The target is a Transcriptional repressor PagR family protein from Bacillota.

Target sequence: MENIKMNNLNDDELYVVNLAERLKAVSHPARLCIVKKLYINGECNVSYFTGCMDVSQSGISQHLSKLKDLGIVTARKQGTESYYSLVDENIIRLVKTFFTEGKDE

Starting nanobody, numbered sequentially along the chain: QVKLQESGGGLVQPGGSLRLSCASSVPISSFNRMGWYRQAPGKQRELVAGINDVGITNYADSVKGRFTISRDDAKNTVFLQMNSLTTEDTAVYYCNAQLVRRGELDQYWGQGTQVTVSS

Backbone model:
């Protein structure tokens, strides 16, 4: 079963499926705000995102968890705080394209 | 192999200026972000200034308006212009470069350069 599934998807098809899932994840306004802030400011802690689309703190934590589970962001701990960074090359390229090229920010 | 080398630190009087340089052994256009961090005795290392691959900058509140980060891709160098220095700016300053690759964030650090602001 699993070998048949792997044989049915070539590398290009797997890439398309994985990219589509990542694009779907950042289509949400709060998650897009989070990744934009990470691109512009670099590493940020959780409190930095509380202004994204007026989402509650529990909502921000859920969005960060989804982005982390998909490998779009990574987290490191320093003391009691978690700091997040972008680690998805395609999402970085997307944010760069849509939020900085052609604009002075 | 990425190597970062800082220069320009030293002793300066309050109100003075210094310009730090960070030379990279590889093109700085290859990094997603570069920046300057500092660490004073007994304190955690903190971001001072950052610059991303399209030239957008960000600053710690304590240095905003006094410090300017810039990059020169032709020289593979990032600069930190530090004006109106106070004793609170005394620290070791570190150059940092970040590269995103295969879902991981790689960081590279220089050895650090001492900045001392005292009369």
């Amino acid at each position: 079963m699993e070998n048949i599934k792997m044989n049915n998807l070539n590398d290009d098809e797997l890439y398309v499926v994985n990219l589509a899932e990542r694009l779907k994840a950042v289509s949400h306004p709060a998650r897009l705000c989070i990744v934009k802030k990470l691109y512009i400011n670099g590493e940020c802690n959780v409190s930095y995102f509380t202004g994204c689309m007026d989402v509650s703190q529990s909502g921000i934590s859920q969005h960060l968890s989804k982005l982390k589970d998909l490998g779009i962001v990574t987290a490191r701990k320093q003391g009691t705080e978690s700091y997040y960074s972008l680690v998805d090359e395609n999402i970085i390229r997307l944010v760069k394209t849509f939020f900085t090229e052609g604009k002075d920010e | 192999q990425v190597k970062l080398q800082e220069s320009g630190g030293g002793l300066v009087q309050p109100g003075g200026s210094l310009r730090l340089s960070c030379a990279s052994s590889v093109p700085i256009s290859s990094f997603n972000r570069m920046g300057w961090y500092r660490q004073a005795p007994g304190k955690q290392r903190e971001l001072v200034a950052g610059i991303n691959d399209v030239g957008i900058t960000n600053y710690a509140d304590s240095v905003k308006g006094r410090f300017t980060i810039s990059r020169d891709d032709a020289k593979n160098t990032v600069f930190l212009q530090m004006n109106s220095l106070t004793t609170e700016d005394t620290a070791v300053y570190y150059c940092n470069a970040q590269l995103v690759r295969r879902g991981e964030l790689d960081q590279y650090w220089g050895q650090g350069t001492q900045v001392t602001v005292s009369s």

Every structure and every binding outcome below is a computational estimate, inferred from predicted interfaces, and none has been measured in the laboratory.

Problem: The starting nanobody is the first working design. Two substitutions go into its CDR2 loop together: Asn52Asp, which swaps a neutral amide for a negative charge, and Ile56Gly, which removes a greasy side chain altogether. What happens to predicted affinity?

Solution: It falls sharply, and the working design stays as it was. Before the change, Asn52 only grazes target Tyr39 and Ile40, while Ile56 rests against target Thr100. Afterward the model finds no binding arrangement it can trust. Glycine has no side chain with which to replace isoleucine's packing, which probably hurts, but the pair was tried together and the blame can't be divided.

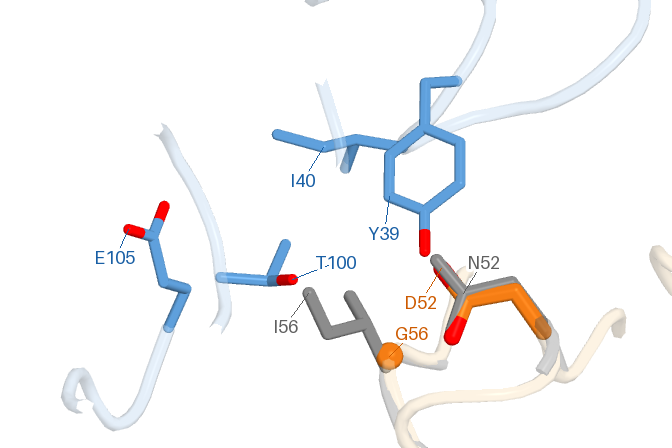
Asn52Asp and Ile56Gly laid onto the earlier design's pose, near target Tyr39, Ile40 and Thr100, with the old side chains gray, the new ones orange and the target's residues blue. In every panel, a dashed line is a polar contact in that particular model; the text counts only contacts that most of the models share.

Problem: Now move to CDR3. Gly103Met puts a long, flexible side chain where there was none, and Leu105Phe trades a branched aliphatic for an aromatic ring. Does the extra hydrophobic surface help?

Solution: The variant is far inferior by the score, so neither substitution is kept. In the working design both residues touch the target only lightly, Gly103 at Val87 and Leu105 at Ser85 and Val87. With the larger pair, the predicted complex loses its definition. One plausible reading is that the added bulk doesn't fit here, though the two changes can't be separated.

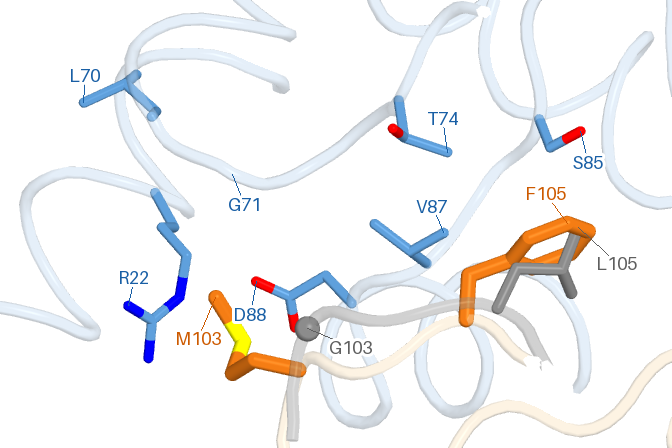
Gly103Met and Leu105Phe, with target Thr74, Ser85 and Val87 among the residues drawn.

Problem: Back in CDR2, Asn52Tyr introduces a large aromatic ring and Asn58Val replaces a polar amide with a small hydrophobic side chain. Is this a good trade?

Solution: Predicted affinity drops by a wide margin, and the working design is unchanged. Asn58 had been doing clear work: its side chain hydrogen-bonds to the backbone of target Asn41 and also packs against that residue. Asn52 made only slight contact with Tyr39 and Ile40. The variant has no dependable predicted pose. Valine's side chain can't form a hydrogen bond, a likely part of the cost, but Asn52Tyr may contribute too.

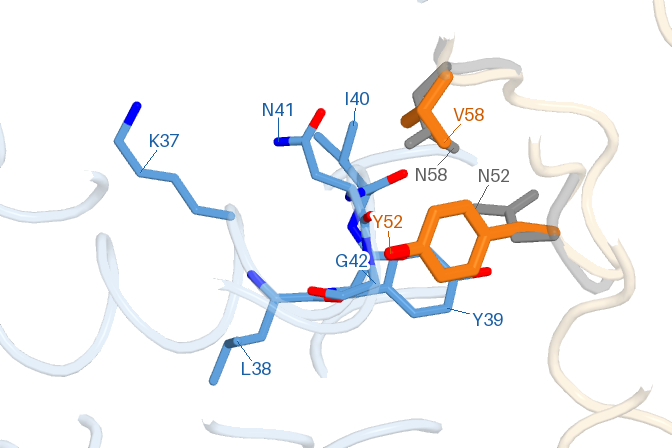
Asn52Tyr and Asn58Val laid onto the earlier design's pose, near target Tyr39, Ile40 and Asn41.

Problem: In CDR3, Gly103Leu adds a hydrophobic side chain while Leu105Ser takes one away and leaves a small polar group. Can one position make up for the other?

Solution: It can't in this model: the variant is much inferior by the score and is set aside. Gly103 and Leu105 previously brushed target Val87, with Leu105 also near Ser85. No reliable arrangement is predicted for the new pair. Serine offers less hydrophobic surface than leucine, which may matter, yet such light starting contacts do not explain so large a fall.

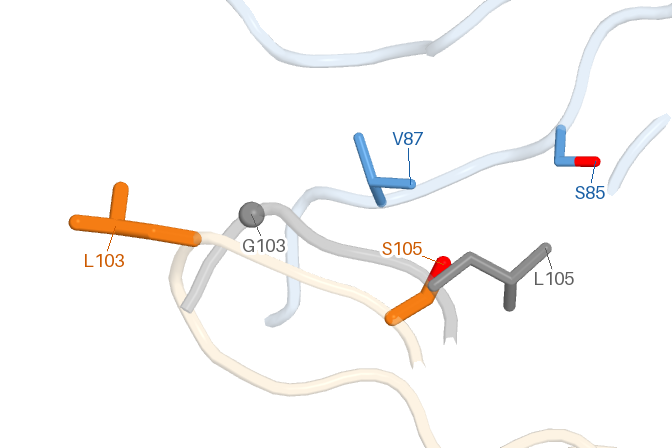
Gly103Leu and Leu105Ser laid onto the earlier design's pose, near target Ser85 and Val87.

Problem: Next, Asn52Glu in CDR2 brings in a longer, negatively charged side chain, and Arg102Lys in CDR3 exchanges one positive charge for another. How does the pair fare?

Solution: Predicted affinity falls steeply, and both positions revert. Asn52 had grazed target Tyr39 and Ile40, and Arg102 had come close to target Glu89 without settling against it. The model can't place the variant with confidence. Since Arg102Lys conserves charge, the new negative charge at 52 is the more drastic chemical change, but that is only a suspicion, and the contacts don't account for the result.

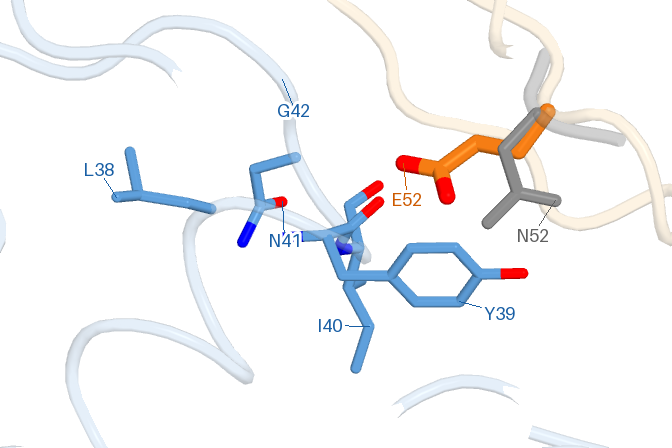
Asn52Glu laid onto the earlier design's pose, near target Tyr39, Ile40 and Asn41.

Problem: Two CDR2 residues now grow at once. Asn52Trp installs the largest natural side chain, and Val54Leu lengthens an aliphatic one. Does a bigger hydrophobic face hold this target better?

Solution: By the score this variant is greatly inferior, and the working design carries on without it. Val54 had packed against target Lys96 and Thr100, next to the faint contact of Asn52 with Tyr39 and Ile40. Once both are enlarged, no pose stands out. Excess bulk is a reasonable guess at the cause, with no way to tell which residue is responsible.

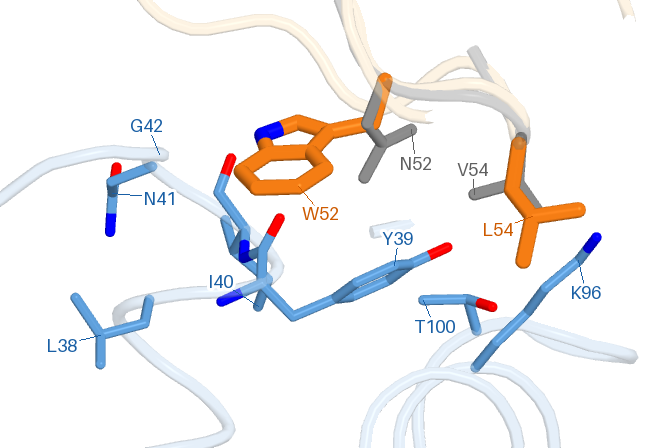
Asn52Trp and Val54Leu laid onto the earlier design's pose, near target Tyr39, Ile40, Lys96 and Thr100.

Problem: A single substitution this time: Asp53Phe, in CDR2, replaces a small acidic side chain with a large aromatic one. What does the target make of it?

Solution: Predicted affinity collapses, and Asp53 is retained. This aspartate hydrogen-bonds to target Tyr39 and forms a salt bridge with target Lys96, packing on that lysine as well. The phenylalanine variant yields no trustworthy pose. Because nothing else changed, the loss belongs to this position. The likely reason is that phenylalanine has neither the charge nor the polar atoms to replace those interactions.

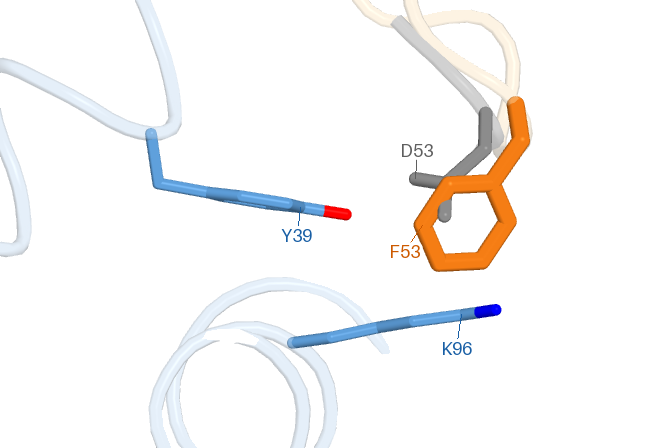
Asp53Phe laid onto the earlier design's pose, near target Tyr39 and Lys96.

Problem: Arg33Phe, in CDR1, gives up a positive charge for an aromatic ring. Alongside it, Thr57Arg in CDR2 puts a positive charge where a small polar residue sat. Which way does the score move?

Solution: Predicted affinity rises, and both substitutions enter the working design. Arg33 had hydrogen-bonded to the backbone of target Tyr39 and Ile40 while packing on Asn41 and Gly42. Phe33 loses those hydrogen bonds but keeps the packing. Residue 57 has no steady target contact before or after. Elsewhere, the Asn52 side chain now hydrogen-bonds to the backbone of Tyr39, Gln98 does the same to the backbone of Glu43, and Ile56 packs on Ile40, while Gln44 and Asn58 each lose a hydrogen bond. The new contacts may outweigh the lost ones, though Thr57Arg was never tested apart.

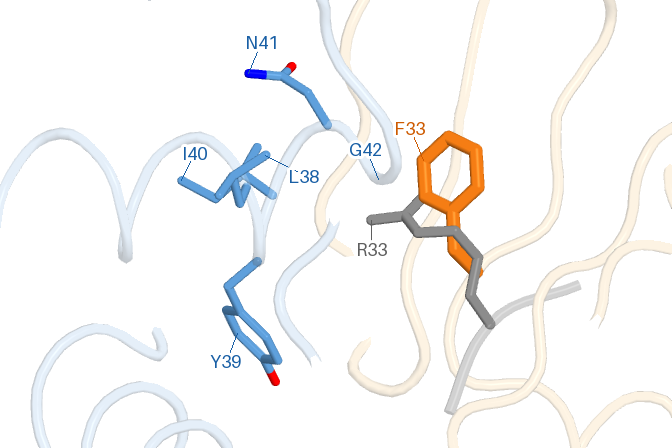
Arg33Phe, near target Tyr39, Ile40, Asn41 and Gly42.

Problem: With Phe33 and Arg57 in place, two conservative CDR3 substitutions follow: Val100Ile adds a little aliphatic bulk, and Leu105Val removes a little. Do such small changes register?

Solution: They do, and the variant is inferior by the score, so the working design keeps Val100 and Leu105. Oddly, the direct contacts look the same: residue 100 still packs on target Val87 and Ile92, and residue 105 still packs on Ser85. What disappears is a hydrogen bond from the backbone of neighboring Arg102 to target Glu89. That loss may contribute, but the unchanged packing leaves the result only partly explained.

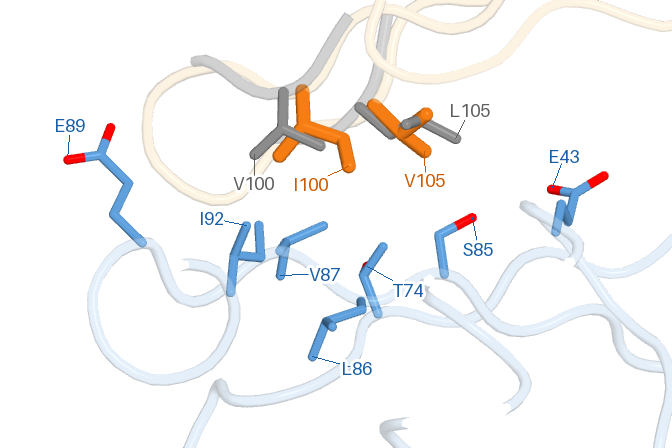
Val100Ile and Leu105Val, near target Ser85, Val87, Glu89 and Ile92.

Problem: Phe33Val shrinks the CDR1 aromatic to a small aliphatic, and Val54Gln turns a hydrophobic CDR2 residue polar. Can the interface absorb both?

Solution: Predicted affinity falls, and neither substitution is carried forward. Phe33 packs on target Asn41 and Gly42, whereas Val33 reaches only Gly42. Val54 had covered Tyr39, Lys96 and Thr100, but Gln54 keeps only Lys96. The hydrogen bond from Asp53 to Tyr39 goes too. Valine is smaller than phenylalanine and probably covers less of the target, although the share due to Val54Gln is unknown.

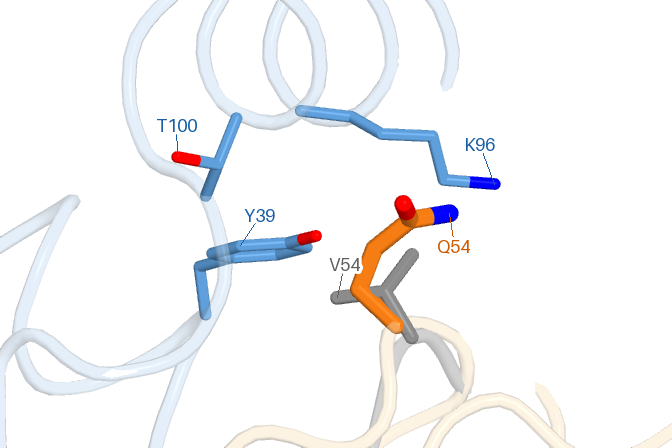
Val54Gln, near target Tyr39, Lys96 and Thr100.

Problem: In CDR2, Asn58Phe swaps an amide for an aromatic ring. In CDR3, Gly103Ser adds a small polar side chain. Does the ring earn its place?

Solution: The variant comes out inferior by the score, and Asn58 and Gly103 stay. Asn58 had hydrogen-bonded to the backbone of target Ile40 and packed on Asn41. Phe58 keeps the packing and extends it to Tyr48, and Leu105 also gains contact with Glu43. Even so, the hydrogen bond is gone, and phenylalanine's side chain can't make one. That probably costs more than the packing returns, with Gly103Ser as a possible accomplice.

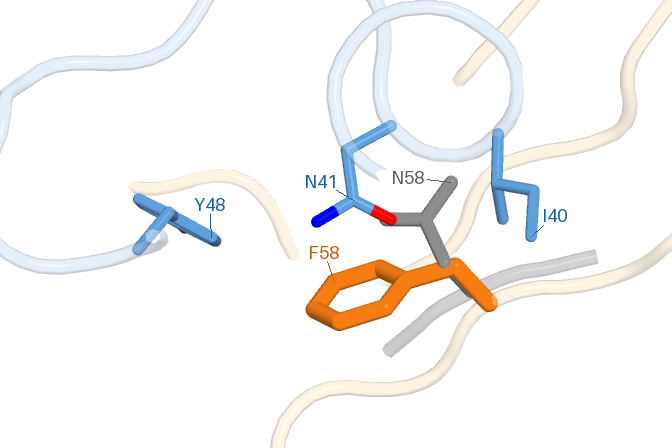
Asn58Phe, near target Ile40, Asn41 and Tyr48.

Problem: Position 58 again, now with Asn58Thr, a smaller side chain that is still polar. It is paired with Glu104Asn in CDR3, which removes a negative charge. What is the verdict?

Solution: Predicted affinity rises, and the working design takes on both Thr58 and Asn104. Asn58's hydrogen bond to the backbone of Ile40 gives way to one between Thr58 and target Asn41, and the packing on Asn41 remains. Residue 104 makes only slight contact with Val87 either way, while Leu105 now packs on Glu43. Threonine's ability to combine compact packing with a hydrogen bond seems to suit this spot, but Glu104Asn could also have helped.

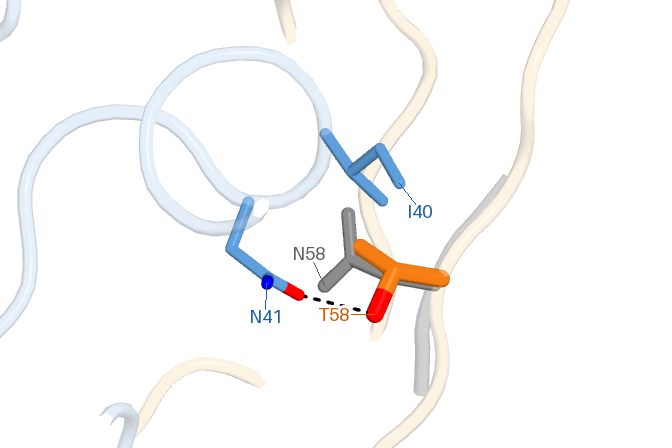
Asn58Thr, near target Ile40 and Asn41.

Problem: Ile56Leu, alone in CDR2, keeps the same atoms but moves the branch point. Can so subtle a substitution matter?

Solution: Hardly: predicted affinity stays about level, and the working design keeps Ile56. The contacts do shift, from target Ile40 to Thr100 and Glu101. Both side chains are hydrophobic and equal in size, so one set of packing contacts apparently stands in for the other.

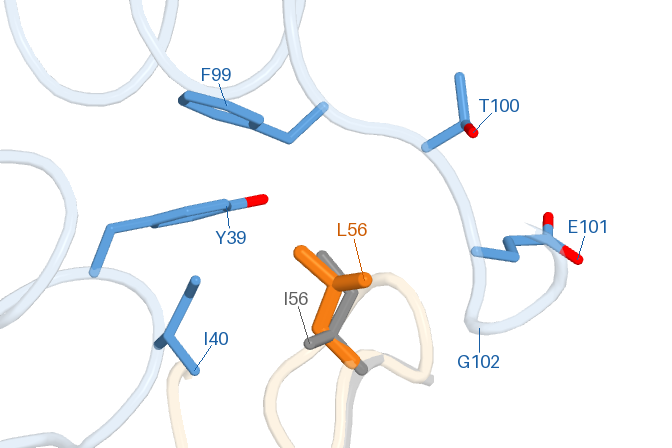
Ile56Leu, near target Ile40, Thr100 and Glu101.

Problem: Asp53Asn, in CDR2, keeps the shape of the side chain but drops its charge. Leu105Arg, in CDR3, replaces a hydrophobic residue with a long, positively charged one. How does the pair score?

Solution: It is far inferior, and both original residues remain. Asp53 had been hydrogen-bonded to target Tyr39 and salt-bridged to Lys96, and Leu105 had packed on Glu43 and Ser85. With the substitutions, the predicted binding mode dissolves. Neutral asparagine can't maintain a salt bridge, and arginine puts a charge where leucine had packed. Either could be at fault, and this variant can't say which.

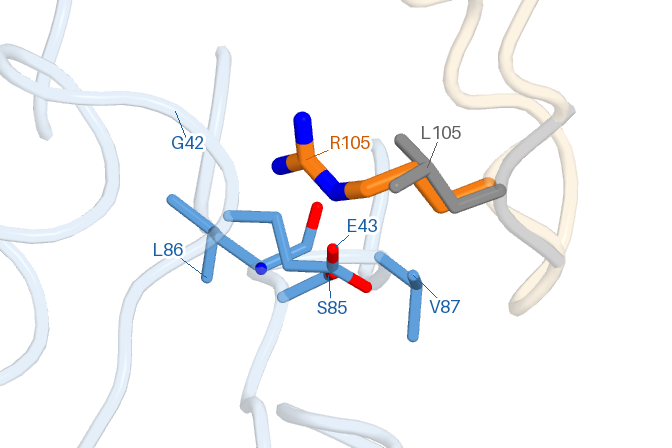
Leu105Arg laid onto the earlier design's pose, near target Glu43, Ser85 and Val87.

Problem: Thr58Ile, on its own in CDR2, exchanges a hydroxyl-bearing side chain for a purely hydrophobic one. Is the hydroxyl important?

Solution: It appears to be: predicted affinity falls, and Thr58 is kept. Ile58 still packs on target Asn41 but no longer hydrogen-bonds to it. With no second substitution to confuse matters, the lost hydrogen bond is the likeliest cause.

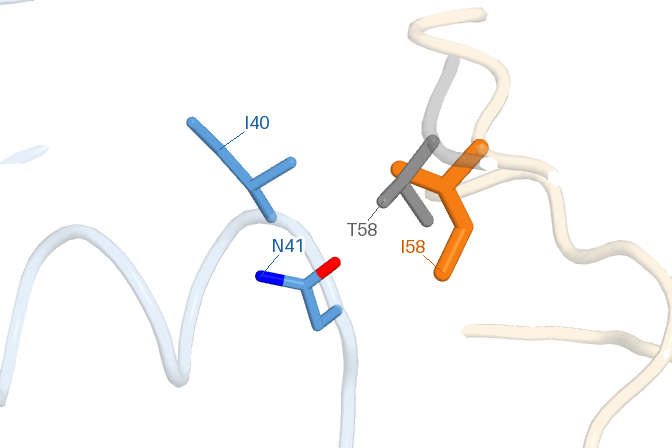
Thr58Ile, near target Ile40 and Asn41.

Problem: Val54Gly strips a CDR2 residue of its side chain and leaves every other position alone. What does the interface lose or gain?

Solution: On balance it gains: the variant is superior by the score, and Gly54 joins the working design. Val54's packing on target Tyr39, Lys96 and Thr100 disappears, as does the salt bridge between Asp53 and Lys96. In return, the backbone of Gly54 hydrogen-bonds to Tyr39, and Asn52 now packs on that tyrosine. Removing the side chain may let the loop sit more favorably against Tyr39.

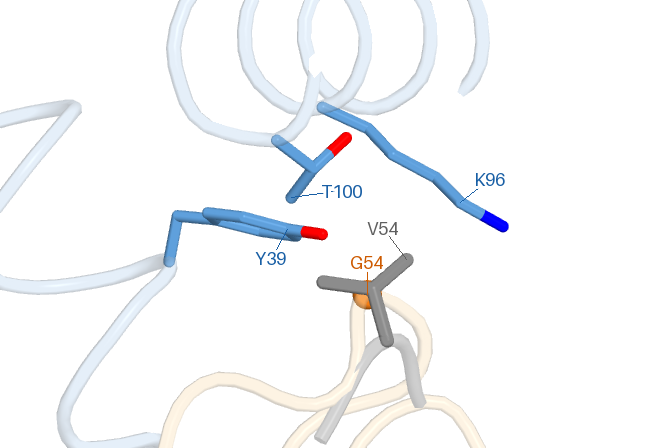
Val54Gly, near target Tyr39, Lys96 and Thr100.

That last variant is the overall best. It carries Arg33Phe, Val54Gly, Thr57Arg, Asn58Thr and Glu104Asn, and its predicted affinity is far superior to that of the starting nanobody.

Final nanobody: QVKLQESGGGLVQPGGSLRLSCASSVPISSFNFMGWYRQAPGKQRELVAGINDGGIRTYADSVKGRFTISRDDAKNTVFLQMNSLTTEDTAVYYCNAQLVRRGNLDQYWGQGTQVTVSS

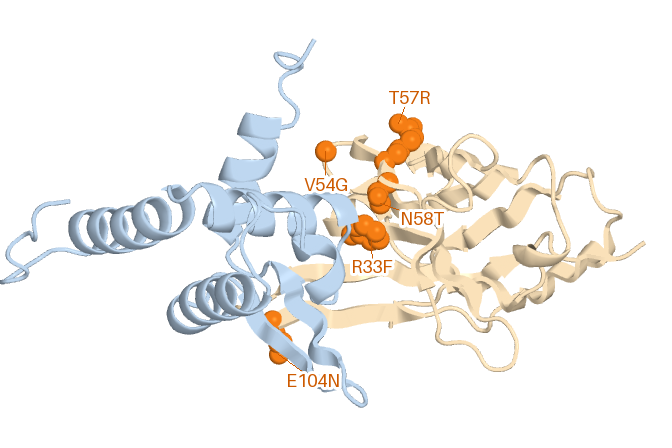
The whole final complex, with the target pale blue, the nanobody pale orange and the side chains that differ from the start shown as orange spheres.

What, then, does this target want from a binder? The predictions favor a CDR2 loop gathered around target Tyr39, Ile40 and Asn41. Position 58 calls for a compact side chain that can hydrogen-bond: threonine does best, isoleucine alone is worse, and valine and phenylalanine also fall, though in company. Position 53 favors aspartate. Phenylalanine fails there by itself, and asparagine fails alongside another change. The hydrogen bond to Tyr39 persists in the final design without the salt bridge to Lys96, so that bridge seems dispensable once Gly54 is present. At 54, glycine is superior to valine, and the larger leucine and glutamine appear only in losing pairs. Position 56 accepts isoleucine or leucine, while glycine fell in a pair.

Asn52 is best left alone, since it hydrogen-bonds to the backbone of Tyr39 and every replacement fell, though always with a partner. In CDR1, phenylalanine at 33 packs well on Asn41 and Gly42, and the smaller valine fell in a pair. In CDR3, the predictions favor keeping Val100 against target Val87 and Ile92, Leu105 against Glu43 and Ser85, and Gln98 and Gln107 for their hydrogen bonds to Glu43, although neither glutamine was ever varied. Gly103 also did best unchanged, again judged only from pairs. What to avoid, on this evidence, is bulk at 52 and 54, loss of the polar group at 58, and loss of the acid at 53.